The target is the protein with UniProt accession Q9SJ74.

Target sequence: QQASIAWTYHPHNATLDLCFFGTFISPSGWVGWGINPDSPAQMTGSRVLIAFPDPNSGQLILLPYVLDSSVKLQKGPLLSRPLDLVRLSSSSASLYGGKMATIRNGASVQIYASVKLSSNNTKIHHVWNRG

Starting nanobody, numbered sequentially along the chain: EVQLVESGGGLVQPGGSLRLSCAASGFTFSSYAMSWVRQAPGKGLEWIGRISTSGSTSYNPSLKSLVTISRDNSKNTLYLQMNSLRAEDTATYYCAREESSGSWMFFNMPDYWGQGTTVTVSS

Predicted structure:
Amino acid sequence: QQASIAWTYHPHNATLDLCFFGTFISPSGWVGWGINPDSPAQMTGSRVLIAFPDPNSGQLILLPYVLDSSVKLQKGPLLSRPLDLVRLSSSSASLYGGKMATIRNGASVQIYASVKLSSNNTKIHHVWNRG
Amino acid sequence: EVQLVESGGGLVQPGGSLRLSCAASGFTFSSYAMSWVRQAPGKGLEWIGRISTSGSTSYNPSLKSLVTISRDNSKNTLYLQMNSLRAEDTATYYCAREESSGSWMFFNMPDYWGQGTTVTVSS
Repeated sequence: QQASIAWTYHPHNATLDLCFFGTFISPSGWVGWGINPDSPAQMTGSRVLIAFPDPNSGQLILLPYVLDSSVKLQKGPLLSRPLDLVRLSSSSASLYGGKMATIRNGASVQIYASVKLSSNNTKIHHVWNRG
Repeated sequence: EVQLVESGGGLVQPGGSLRLSCAASGFTFSSYAMSWVRQAPGKGLEWIGRISTSGSTSYNPSLKSLVTISRDNSKNTLYLQMNSLRAEDTATYYCAREESSGSWMFFNMPDYWGQGTTVTVSS
């Protein structure tokens, strides 16, 4: 089974509310989900929310990233500094903040986010991975 | 031509149960993941859940205790069992076909939809 997404689409304001379901490969790993409004078939340039254990506190946290050459998504701890999500004015979609819930003793994560689309666009190219 | 025809809607009392059916034609049903989506009056389109080609299911967490999705590939039919219905479950319920690719890098909204069947939960 691949990753799955629960959603609610609000046509009046073209907003898609999402809940991404993911599982960790290991306790020190990460799970990420996001969109690439500029290059829909590409991971590079994607705006993502990544759940991972904070190296300092050990608590599971969810932080926004832009995936470029400076963000190394490998197996094991995620050590890249977080970036603020940026609303993309040149895109047909905007990704807004997020929150996280864990289930099943922290082995699984639900990542909640909202995407604002152009009024006639119900197709979203999204990306996810884990490590 | 792809067709999805929902049936089984109607009036039901709170706490009741209802089973919806979706008859599929015009495509190889067993090759597609299928989903149910609902729309309450004046609300957005809410994804209920999906069932893969292999029969694996996933559900909207807000509805998980309420619903069960199943499929019978020999009858080209998708089912939605709903239990312990509440007034807020009043909606039009749609059967929908997902795109055939299960690509973990991409997700699209369902590409074909039925006309819907209306469920009213009222005392």

All structures and binding effects described here are computed, and none is measured.

The first design carries M105H in the binder's CDR3 loop and comes out behind the start in the prediction. M105 only grazes target H126 and V127, and with histidine there the binder has no reliable placement. Such light contacts do not explain the loss, and methionine stays.

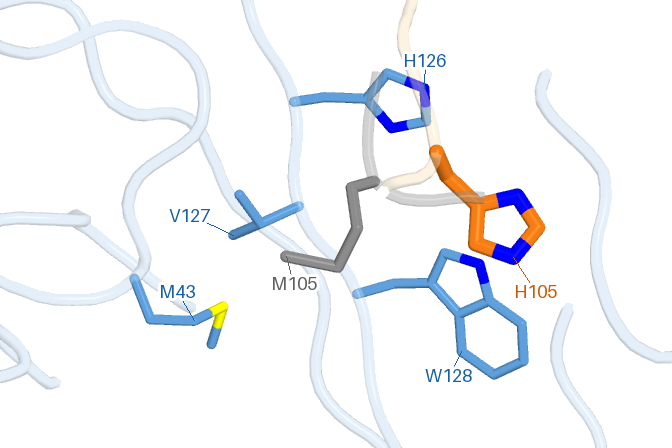
M105H with target M43, H126, V127 and W128, showing the old side chain in gray, the new one in orange and target residues in blue. Each close-up shows one of several predicted models, with close polar atoms joined by dashes; the text goes by what most predictions agree on, which may be fewer bonds.

N108S, also in CDR3, leaves predicted affinity about level with the start. Serine rests against target K123, as asparagine does. Elsewhere, binder E99 gains a salt bridge to target K123, while binder F106 loses contact with target P40 and A41. Small shifts like these may cancel out, and the mutation is not kept.

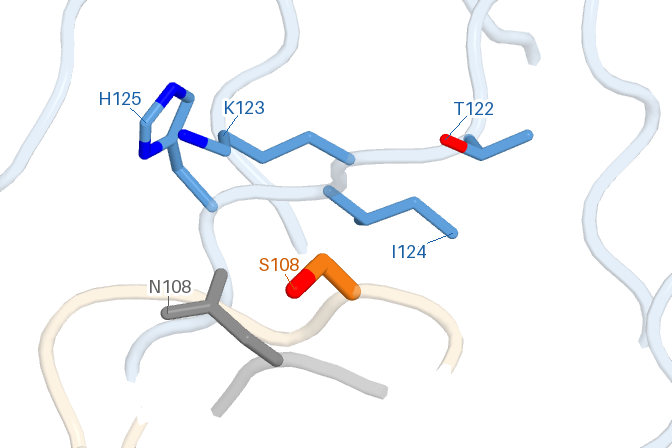
N108S beside target T122, K123, I124 and H125.

With M109V, predicted affinity is far lower than for the start. This CDR3 methionine lies against target W7 and T122, whereas the valine design finds no dependable binding pose. Valine is also hydrophobic, but it is shorter and branches close to the backbone, so it may fail to reach the tryptophan ring. The start remains the running best.

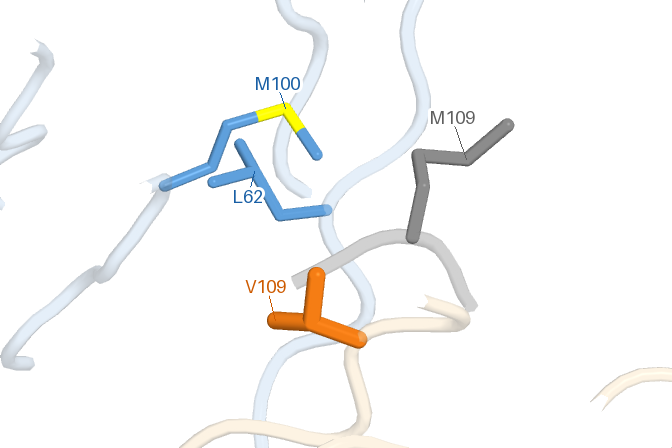
M109V with target L62 and M100, the old binder overlaid on the new pose.

N108T comes out slightly ahead in the prediction and becomes the running best. Threonine keeps the contact with target K123, and binder F106 trades target A41 for that same lysine. Since serine makes little difference here, threonine's extra methyl group may be what helps, perhaps by steadying an extended backbone beside the target strand.

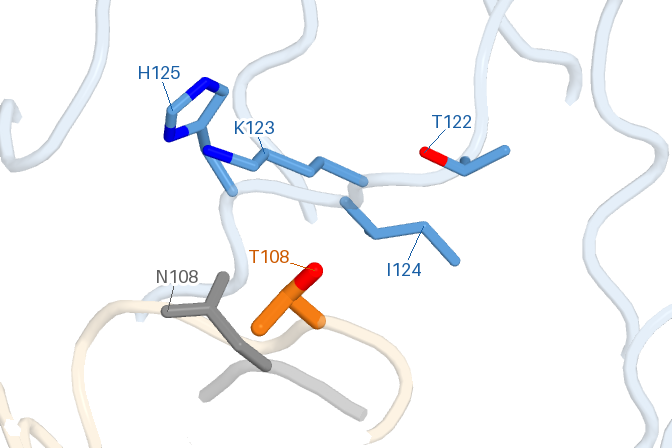
N108T alongside target T122, K123, I124 and H125.

Pairing F106M with T108V gives about the same predicted affinity as the running best. Valine meets target K123 much as the similarly shaped threonine does, which hints that the hydroxyl is dispensable. At binder position 106, methionine keeps the contact with target H125 but loses the one with K123. The effects of the two mutations cannot be separated, and neither is carried forward.

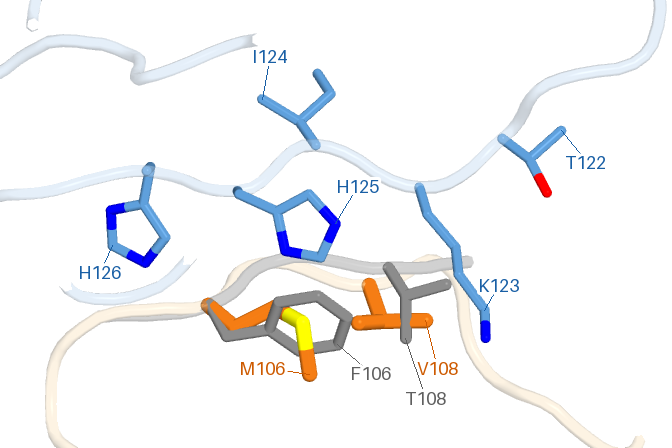
F106M and T108V with target residues T122 through H126.

The next design combines the CDR3 mutations E99Y and F106V, and roughly ties with the running best in the prediction. Binder E99 only brushes target K123, and tyrosine makes no lasting contact in its place. V106 touches target K123 and H125 just as phenylalanine does, suggesting that this surface does not need an aromatic ring. The running best still carries only N108T.

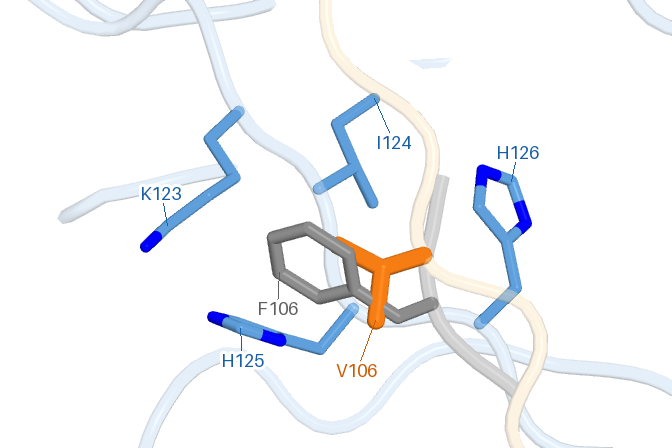
F106V beside target K123, I124, H125 and H126.

M109I leaves predicted affinity essentially unchanged. In the running best, methionine contacts target W7. Isoleucine also reaches target Y9 and T122 and forms a backbone hydrogen bond with T122. Meanwhile, binder F106 and F107 lose their packing against target K123 and I124, respectively. Added contacts at one position may thus be offset along the loop, and the mutation is not kept.

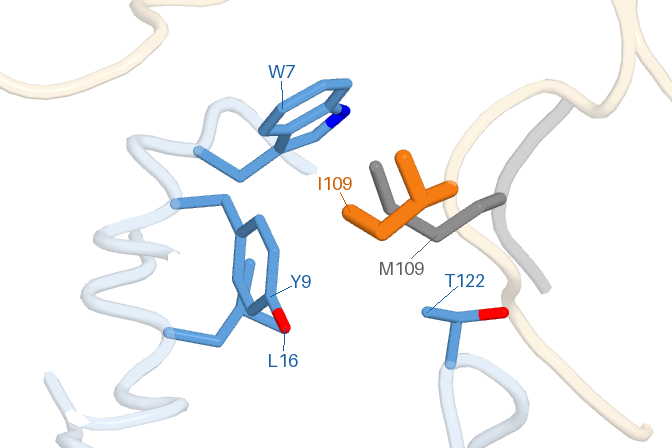
M109I among target W7, Y9, L16 and T122.

Together, W104Q and F106I come out ahead in the prediction, and both join N108T in the running best. At CDR3 position 104, glutamine preserves the backbone hydrogen bond to target H126 while giving up tryptophan's contact with target W128. Isoleucine takes over the packing against target K123 and H125.

The contacts show no obvious source for the gain. A bulky ring may be unnecessary at 104, and isoleucine's preference for extended backbones may suit a loop running along a strand. Neither mutation is tested alone, so the credit belongs to the pair.

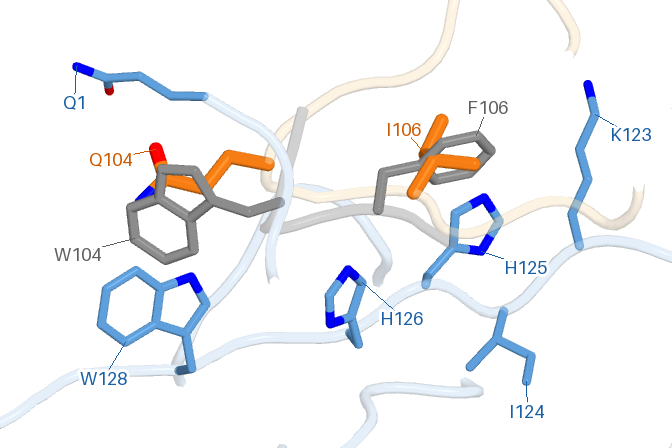
W104Q and F106I with target Q1, K123 through H126, and W128.

M109G falls far behind the running best in the prediction. Methionine here lies against target W7 and Y9, and with glycine the complex has no trustworthy pose. Removing the side chain probably leaves those aromatic rings uncovered and loosens the loop. As with valine, the result suggests a need for sufficient hydrophobic bulk, and the mutation is dropped.

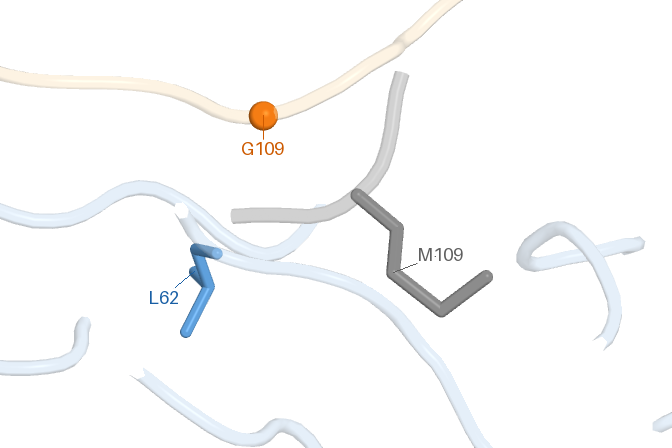
M109G with target L62, the old binder superimposed on the new pose.

For I106F combined with F107Y, predicted affinity is much lower. In the running best, I106 contacts target K123 and H125, while F107 nestles among target I5, W7, L16 and I124 and pairs its backbone with I124. Neither new residue can be placed with confidence. Tyrosine may push a hydroxyl into a nonpolar pocket that offers it no partner, although the change at 106 could also contribute. Both mutations are set aside.

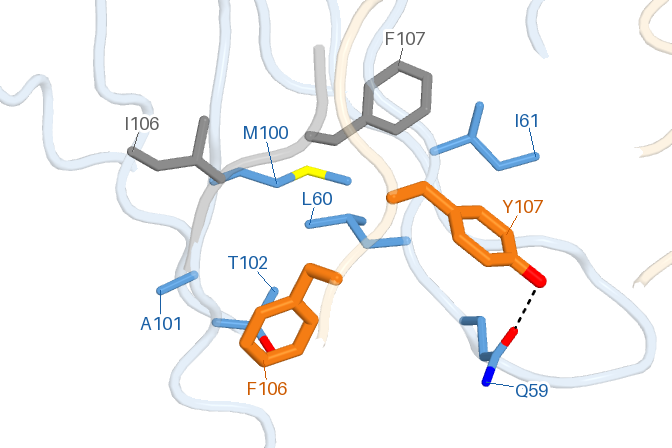
I106F and F107Y with target Q59 through I61 and M100 through T102, the old binder overlaid on the new pose.

A design with I106F and P110A comes out far behind in the prediction. Binder P110 sits against target W7 in the running best, and the altered binder has no well-defined pose. Proline both supplies a nonpolar ring and restricts the backbone, so alanine may cost packing and loop shape together. However, this design shares I106F with the previous one, and neither isolates the cause. The running best is unchanged.

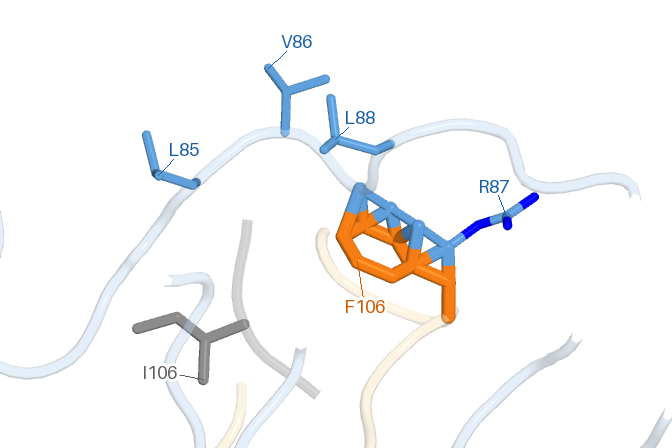
I106F with target L85, V86, R87 and L88, the old binder laid over the new pose.

With M109L, predicted affinity is higher, and the mutation is carried forward. Leucine contacts target W7 and Y9, the same partners as methionine, so any advantage presumably lies in the quality of the fit. It offers similar bulk with fewer rotatable bonds to immobilize on binding. It also branches farther from the backbone than isoleucine or valine, which may let it settle more closely against the rings.

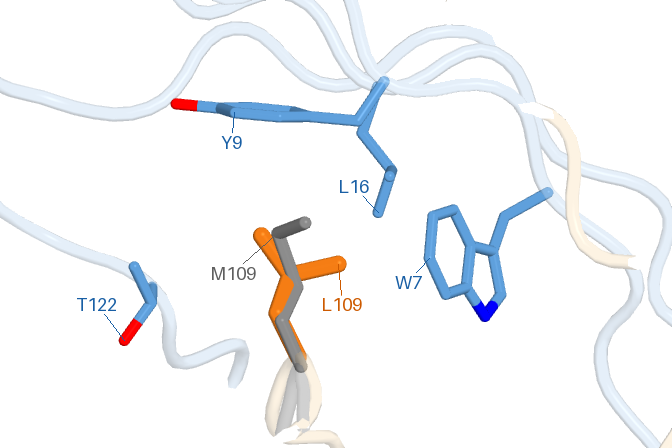
M109L among target W7, Y9, L16 and T122.

I106T comes out behind the new running best in the prediction. Threonine still touches target K123 but replaces packing against target H125 with a hydrogen bond. Other contacts shift too: binder F107 loses target I5, and binder S58 loses its hydrogen bond to target S4. A polar group must shed water to enter an interface, and the new bond may not repay that cost. Isoleucine stays.

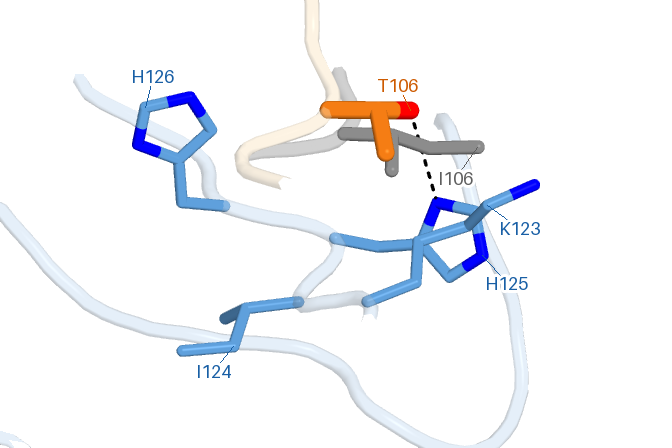
I106T next to target K123, I124, H125 and H126.

For I106M, predicted affinity is probably lower than for the running best. Methionine retains the contacts with target K123 and H125 and adds I124. In the binder framework, L45 gains target P11, but W47 loses target F21 and W113 loses target W7. The bond from binder S58 to target S4 also disappears. The longer, more flexible side chain may seat the whole binder differently, and it is not kept.

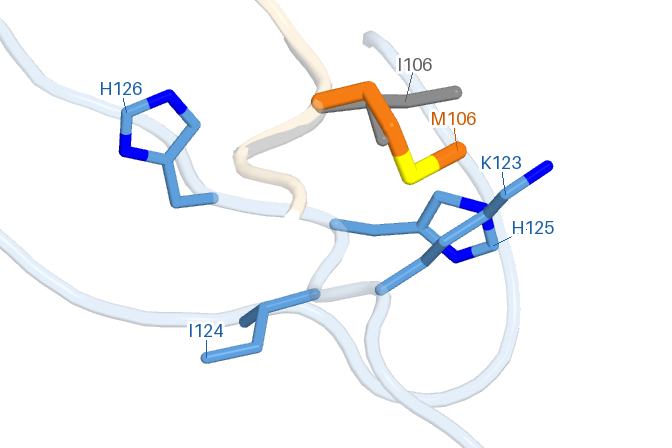
I106M next to target K123, I124, H125 and H126.

The best design overall carries W104Q, F106I, N108T and M109L. It comes out far ahead of the start in the prediction, with moderate confidence in its modelled interface.

Final sequence: EVQLVESGGGLVQPGGSLRLSCAASGFTFSSYAMSWVRQAPGKGLEWIGRISTSGSTSYNPSLKSLVTISRDNSKNTLYLQMNSLRAEDTATYYCAREESSGSQMIFTLPDYWGQGTTVTVSS

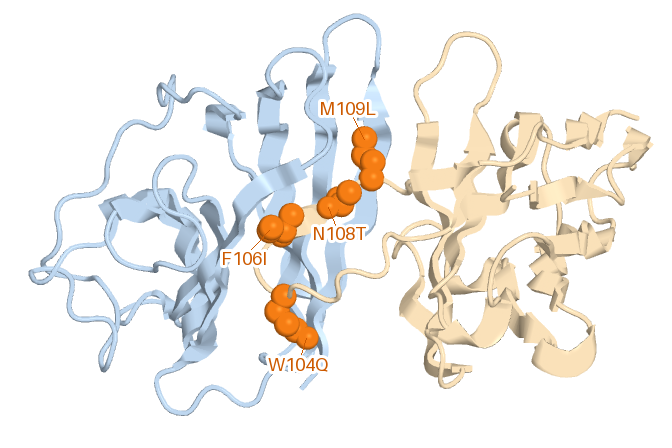
The whole final complex, with the target in pale blue, the binder in pale orange and the side chains that differ from the start as orange spheres.

The predictions favor a binder that surrounds target W7 with nonpolar side chains and pairs its backbone with the target's strands. Binder F107, L109 and P110 meet W7 from CDR3, while V37, W47 and W113 meet it from the framework, which these designs do not vary. Backbone hydrogen bonds link binder L45, W47, M105 and F107 to target Y9, W7, H126 and I124, respectively.

The clearest preference is for a sizeable aliphatic side chain at binder position 109, with leucine ahead of methionine, and isoleucine about level with methionine. At 106, the favored choice is isoleucine against target K123 and H125, accompanied by glutamine at 104. Position 108 tolerates several small residues, with a slight edge for threonine. The predictions argue against valine or glycine at 109, histidine at 105, and threonine or probably methionine at 106. They also favor keeping F107 and P110, though the evidence for each comes from a paired mutation.